The target is a plasmid stabilization system protein from Methanobrevibacter curvatus. Its site consists of a strand and neighboring helices, and the binder is a nanobody of 116 residues.

Target sequence: MLINLKNTSYKLIFSNKSDKYLKNLKKDNKEDFNNLISKTILITKNPYDSKSLKCKFKGLKRVEYRGYRIVFYIKNKTNPPEIQILDIGLRKIVYK

Starting binder: EVQLQASGGGLVQAGGSLRLSCAASRSIEGFQQTGWYRQAPGKQRELVASIGISGITIYPDSVKGRFAISRDNAENTVYLQMNSLKPEDTAVYYCNTVREDGSDFWGQGTQVTVSS

Predicted structure:
């Protein structure tokens, strides 16, 4: 089976926890909100380039931006596959 | 199960506006996320806009400031207002809704064509 991974599209799904964080962040720091949204969308372009978390969080990946951490996993069994954003917050708090 | 019907696409000149509608067969109030994706020939399908359970709206930079997603829970309908349209906005637009249990539902696409 030939799969063109460069043309693979991903759905971007935010957990209720990350949705709430983003709503508050937009109110408190719109610049950081806009940049974090841009980062989450970039994850959909190359999700496997992101770093993995420790083994007790097997299957979870992270991206960091200016002291924030975005934690997500890739759900491949759906069509299209999904980027599930589980948590967003300060790096020293989220999935440390 | 939820059926979604997307409508409102068409041909419009650059600089023009269109409003897409995504009508759900039943209430989708409280669903985790509802949004619009688009796919142009030879390109990956990409997120255009989403509205989350809190009402937070999310846009990629390519459409930010030009597109606005809104939700009418009484009508079970989600809208995409598209202003200042450009030829690069030409694509098939799909609506999608996701329930917290992982169930997701897609509408059929509606074609948007922007000419100069």

All structures and binding changes here are computed predictions, not experimental observations. Numbering runs sequentially along each chain, without an antibody scheme. Each variant is compared with its parent, the best design so far.

The first variant changes serine 54 to histidine in the binder's CDR2 loop. Ser54 hydrogen bonds to target Asp19 and, through its backbone, to Lys23. Against the parent, this variant loses heavily on predicted affinity. No reliable binding pose emerges, perhaps because the ring cannot reproduce serine's close fit.

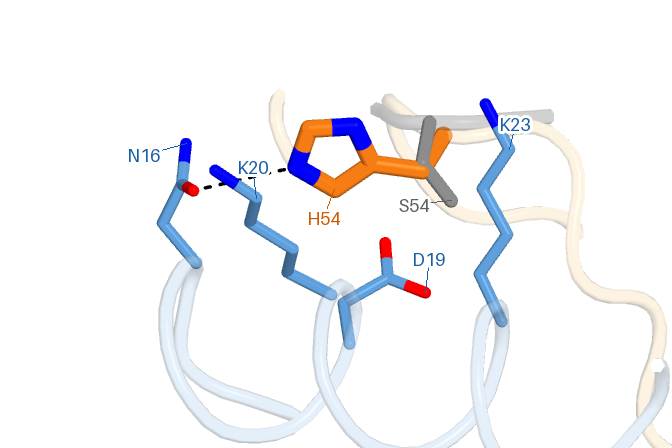
Serine 54 to histidine near target Asp19 and Lys23, with the old side chain gray, the new one orange and target residues blue. Each close-up shows one of several predicted models, with close polar atoms joined by dashes; the text goes by what most predictions agree on, which may be fewer bonds.

Next comes isoleucine 58 to methionine, where CDR2 rests on target Phe14 and Ile37. Following this mutation, the binder is predicted to bind far more weakly. Its placement becomes uncertain; a long, flexible side chain may suit this hydrophobic patch less than a compact, branched one.

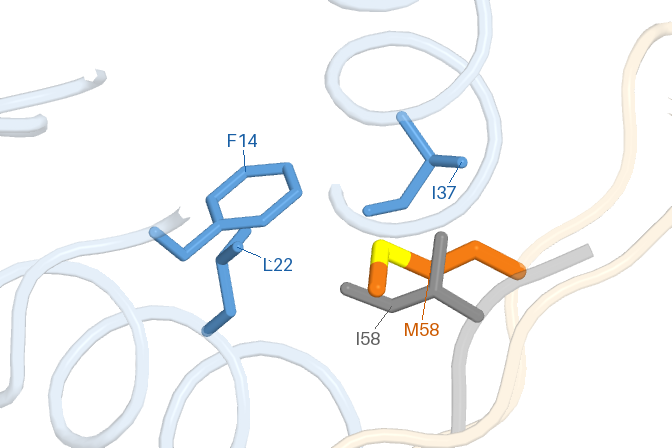
Isoleucine 58 to methionine near target Phe14, Leu22 and Ile37.

Isoleucine 56 to valine in CDR2 is paired with aspartate 104 to serine in CDR3. Ile56 touches target Lys23, Lys26 and Phe33, while Asp104 forms a salt bridge with target Lys11 near Glu82. In the model, the pair makes the binder stickier, and this variant becomes the parent. Val56 retains target Lys23 and Phe33, and binder Thr57 gains hydrogen bonds to Lys26. Ser104 hydrogen bonds to target Lys11, plausibly avoiding repulsion from Glu82. Either mutation could be responsible.

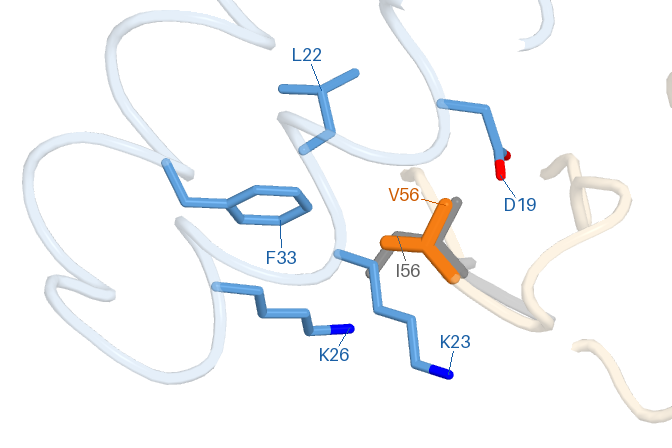
Isoleucine 56 to valine near target Lys23, Lys26 and Phe33.

Glycine 52 to leucine adds a side chain where CDR2 only grazes target Asp19. The interface is expected to strengthen, and the mutation is carried forward. Leu52 lies against target Phe14 and Asp19. Covering the aromatic ring probably outweighs the hydrogen bonds lost to target Lys23 and Lys26.

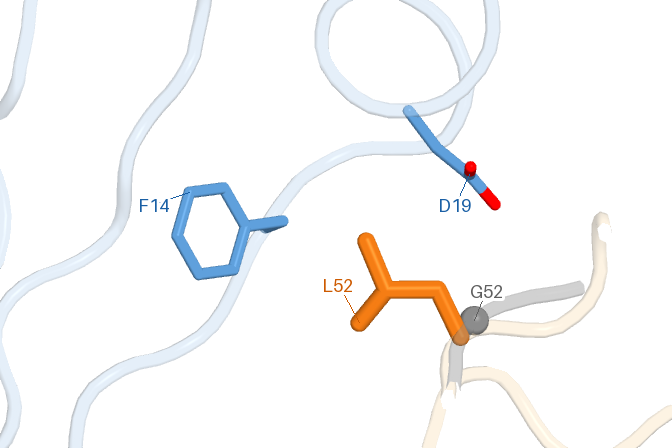
Glycine 52 to leucine near target Phe14 and Asp19.

In CDR3, arginine 99 to leucine accompanies serine 104 to aspartate. Arg99 has no lasting contact, while Ser104 bonds to target Lys11. Predicted affinity stays about level, so the parent stands. Leu99 also remains unengaged. Asp104 restores the salt bridge, whose benefit may be offset by the nearby negative charge of target Glu82.

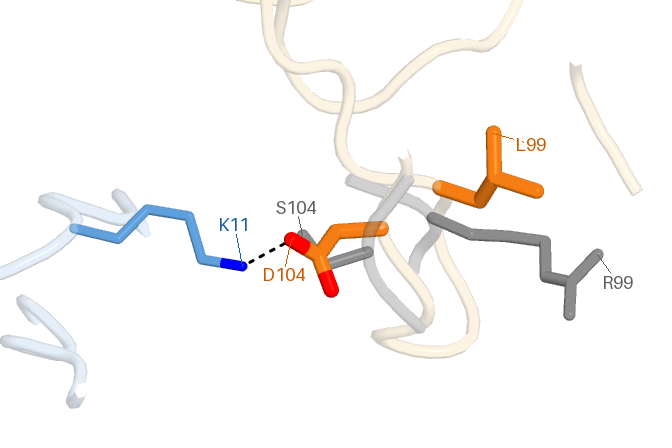
Serine 104 to aspartate and arginine 99 to leucine, with target Lys11.

Isoleucine 58 to valine comes with glutamate 100 to glutamine in CDR3. Ile58 sits on target Phe14 and Ile37, and Glu100 now only brushes target Asn16. The computed result is tighter binding, and both mutations join the parent. Val58 keeps both hydrophobic partners, Gln100 hydrogen bonds to target Asn16, and Val56 reaches target Leu22. Closer seating, the neutral amide or both may help.

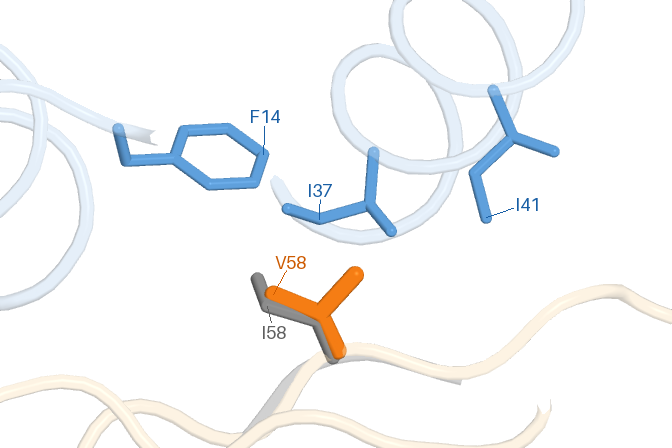
Isoleucine 58 to valine near target Phe14, Ile37 and Ile41.

Isoleucine 53 to lysine alters a CDR2 residue whose backbone bonds to target Asp19. The variant roughly ties with the parent on predicted affinity and is set aside. Lys53 makes the same bond, suggesting that the side chain matters little.

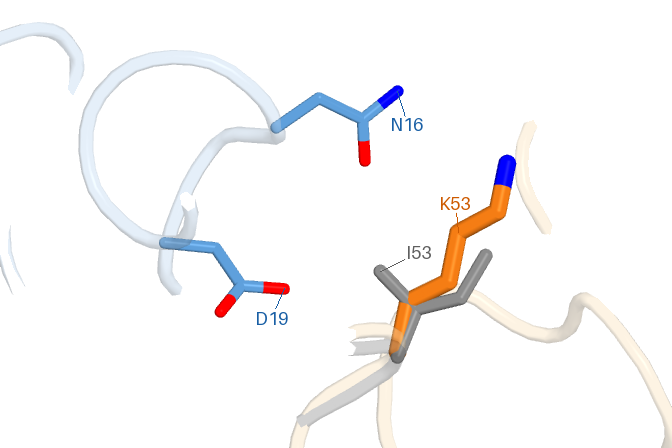
Isoleucine 53 to lysine near target Asn16 and Asp19.

Serine 54 to tyrosine is combined with valine 56 to alanine. Ser54 engages target Asp19 and Lys23, while Val56 covers target Leu22, Lys23 and Phe33. Afterward, modelled binding is much weaker. No dependable pose is found, so crowding at 54 and lost packing at 56 are only possible explanations.

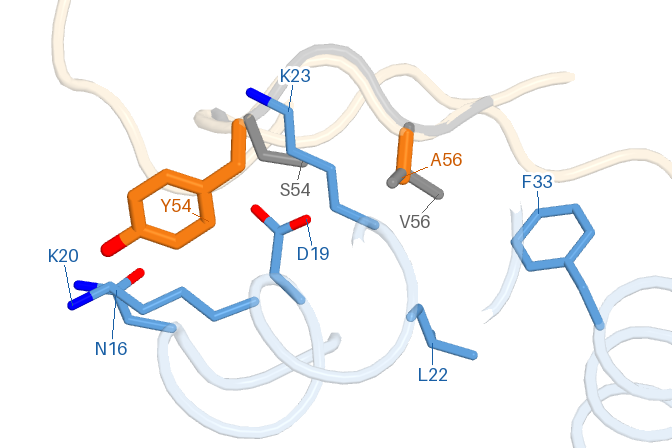
Serine 54 to tyrosine and valine 56 to alanine, laid onto the parent's pose near target Asp19, Lys23 and Phe33.

Another variant joins leucine 52 to valine with valine 98 to asparagine in CDR3. Leu52 contacts target Phe14 and Asp19, and Val98 contacts target Ile13. Together the mutations leave the binder less sticky in the prediction. Those contacts persist, and Asn98 adds hydrogen bonds to target Lys11 and Glu82. However, binder Ile53 and Gln100 lose their bonds to target Asp19 and Asn16, which may cancel the gains.

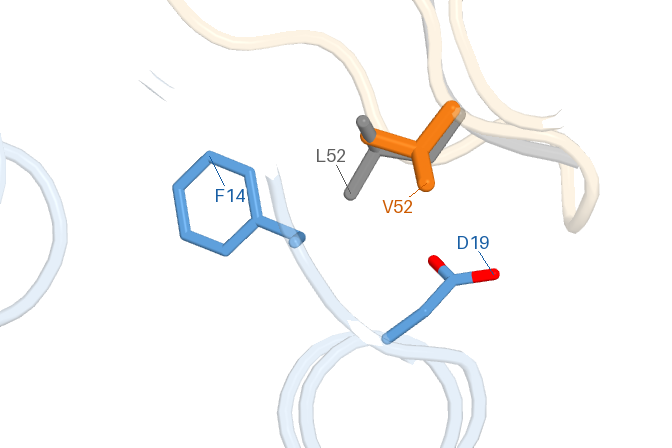
Leucine 52 to valine near target Phe14 and Asp19.

Within CDR2, isoleucine 53 to leucine accompanies threonine 57 to arginine. Ile53 offers its backbone to target Asp19, and Thr57 skims target Lys26 and Phe33. The modelled interface is about as strong as before, and neither mutation is kept. Leu53 preserves the bond and Arg57 scarcely reaches target Phe33, so both side chains seem peripheral.

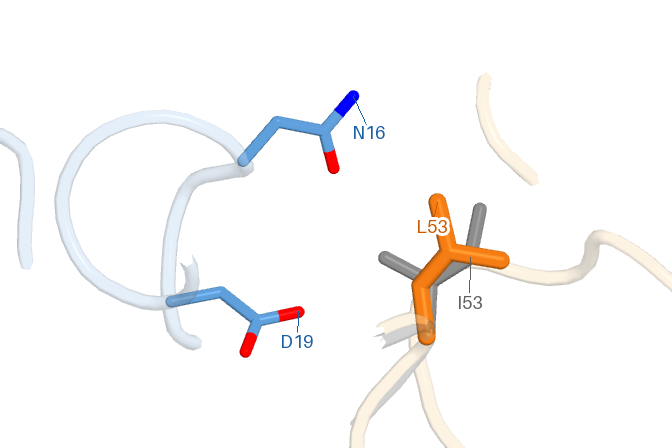
Isoleucine 53 to leucine near target Asn16 and Asp19.

In CDR1, glutamine 32 to arginine replaces a residue that hydrogen bonds to the backbone of target Phe14. Predicted affinity holds roughly steady, leaving the parent in place. Arg32 leans on that phenylalanine instead, apparently an even trade.

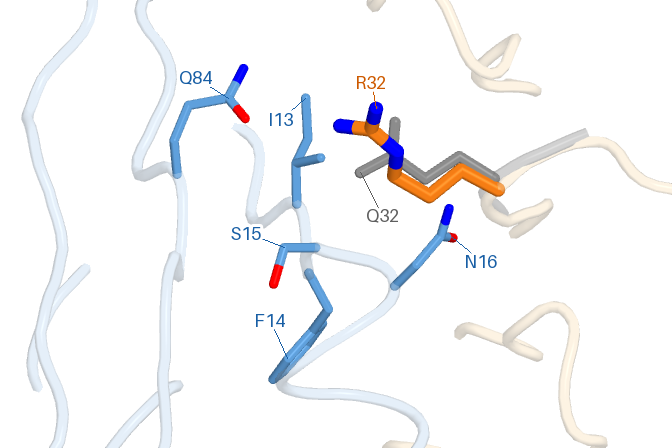
Glutamine 32 to arginine near target Ile13, Phe14 and Asn16.

Serine 54 to tyrosine returns, now with glutamine 100 to serine. The old residues bond to target Asp19 and Asn16, respectively. The calculation gives weaker binding. Tyr54 keeps target Asp19 and spreads across Leu22, Lys23, Lys26 and Phe33, while Ser100 makes only glancing contacts. The pose shifts, and binder Gln33 and Tyr37 lose bonds to the target strand's backbone. Extra local contact may thus come at the expense of alignment elsewhere.

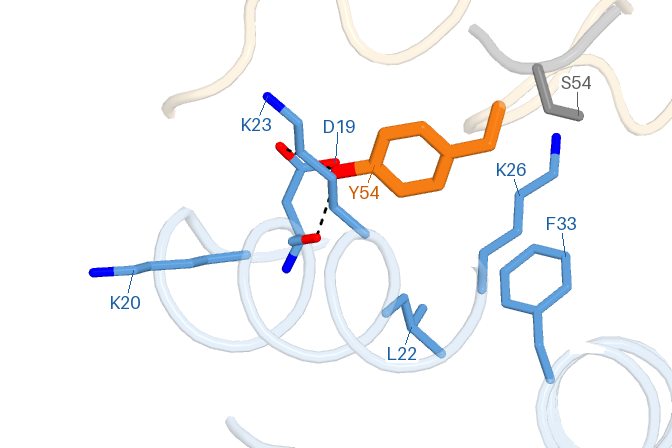
Serine 54 to tyrosine near target Asp19, Lys23 and Phe33, with the parent laid onto the new pose.

Leucine 52 to valine is now tried alone, at the contact with target Phe14 and Asp19. It loses to the parent by a wide margin in predicted affinity. Val52 touches both residues, but binder Ile53 and Gln100 again lose their hydrogen bonds, and Ser54 its packing against target Lys23. Shorter and branched nearer the backbone, valine may seat the loop differently. Asn98 apparently softened this loss earlier.

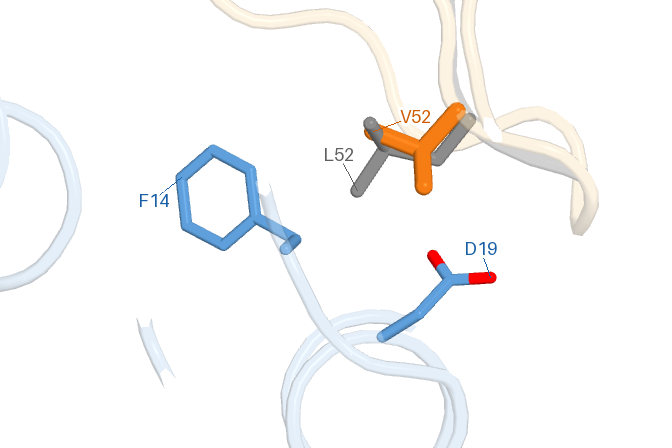
Leucine 52 to valine as a single mutation, beside target Phe14 and Asp19.

Glutamine 32 to proline is paired with valine 56 to asparagine. Gln32 bonds to target Phe14, and Val56 nestles against target Leu22, Lys23 and Phe33. With these mutations, the binder is expected to hold on far more weakly. Pro32 cannot donate a hydrogen bond and hardly reaches target Asn16, while polar Asn56 retains only target Phe33. Binder positions 53, 98 and 100 also lose contacts, suggesting wider disruption.

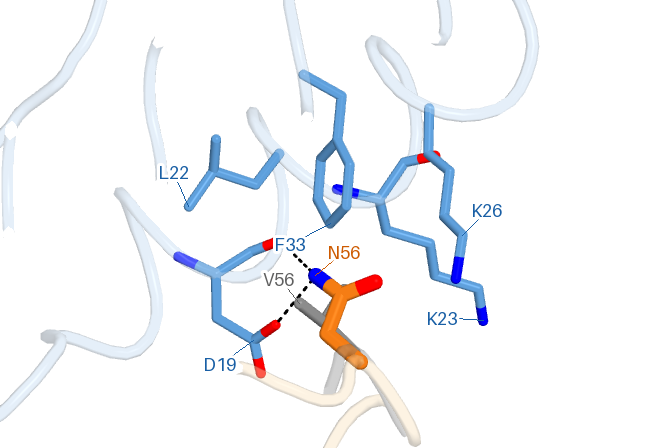
Valine 56 to asparagine near target Leu22, Lys23 and Phe33.

Leucine 52 to arginine comes with threonine 57 to glutamine. Leu52 presses on target Phe14 and Asp19, whereas Thr57 lightly brushes target Lys26 and Phe33. The pair renders the modelled binder far less sticky. No trustworthy pose results. A long, charged side chain beside target Phe14 is a plausible cause, though its effect is not isolated.

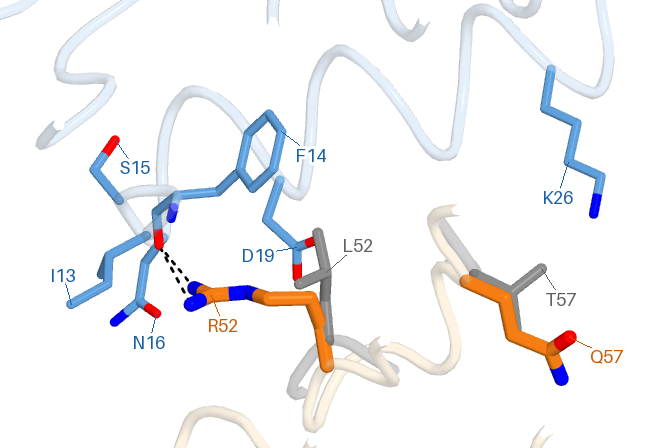
Leucine 52 to arginine and threonine 57 to glutamine near target Phe14, Asp19 and Lys26.

Glutamine 33 to lysine in CDR1 accompanies serine 54 to alanine. Gln33 bonds to the backbone of target Leu12 and Phe14 and touches Ile13; the Ser54 hydroxyl bonds to target Asp19. The interface is predicted to weaken greatly. The binder has no convincing placement, possibly because both the amide and the hydroxyl are gone.

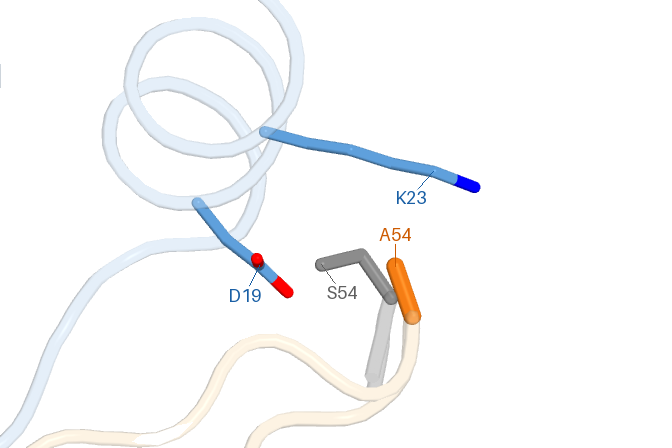
Serine 54 to alanine, laid onto the parent's pose near target Asp19 and Lys23.

Isoleucine 53 to asparagine puts a polar side chain where the binder's backbone meets target Asp19. Computed affinity is essentially level, and the parent is retained. Asn53 keeps the bond, and a new one from binder Gln44 to the backbone of target Thr8 brings no evident benefit.

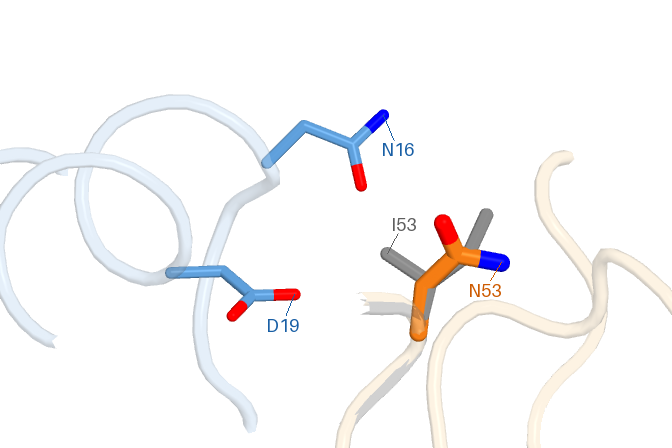
Isoleucine 53 to asparagine near target Asn16 and Asp19.

The best design overall carries glycine 52 to leucine, isoleucine 56 to valine, isoleucine 58 to valine, glutamate 100 to glutamine and aspartate 104 to serine. It is predicted to bind far better than the start, with a confidently modelled interface.

Final binder: EVQLQASGGGLVQAGGSLRLSCAASRSIEGFQQTGWYRQAPGKQRELVASILISGVTVYPDSVKGRFAISRDNAENTVYLQMNSLKPEDTAVYYCNTVRQDGSSFWGQGTQVTVSS

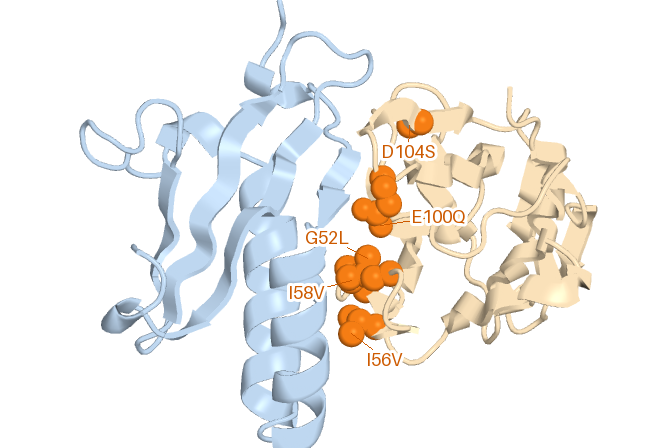
The final complex, with the target pale blue, the binder pale orange and the mutated side chains as orange spheres.

Against this target, the predictions favor a closely fitted CDR2: leucine at 52 over target Phe14, serine at 54 bonding to target Asp19, and compact hydrophobic residues at 56 and 58 facing target Phe33 and Ile37. Along the target strand, the favored design keeps the hydrogen bonds from binder Gln33 and Tyr37 and the packing of Val98 and Trp106. Neutral polar residues at binder positions 100 and 104 suit target Asn16 and Lys11, although these, like the valines at 56 and 58, were tested only in pairs.

Binder position 53 tolerates varied side chains, and 57 and 99 appear permissive, while 32 accepts arginine. The predictions argue against valine at 52, histidine at 54 and methionine at 58. With less certainty, because the mutations came together, they also disfavor proline at 32, lysine at 33, arginine at 52, tyrosine or alanine at 54, and alanine or asparagine at 56.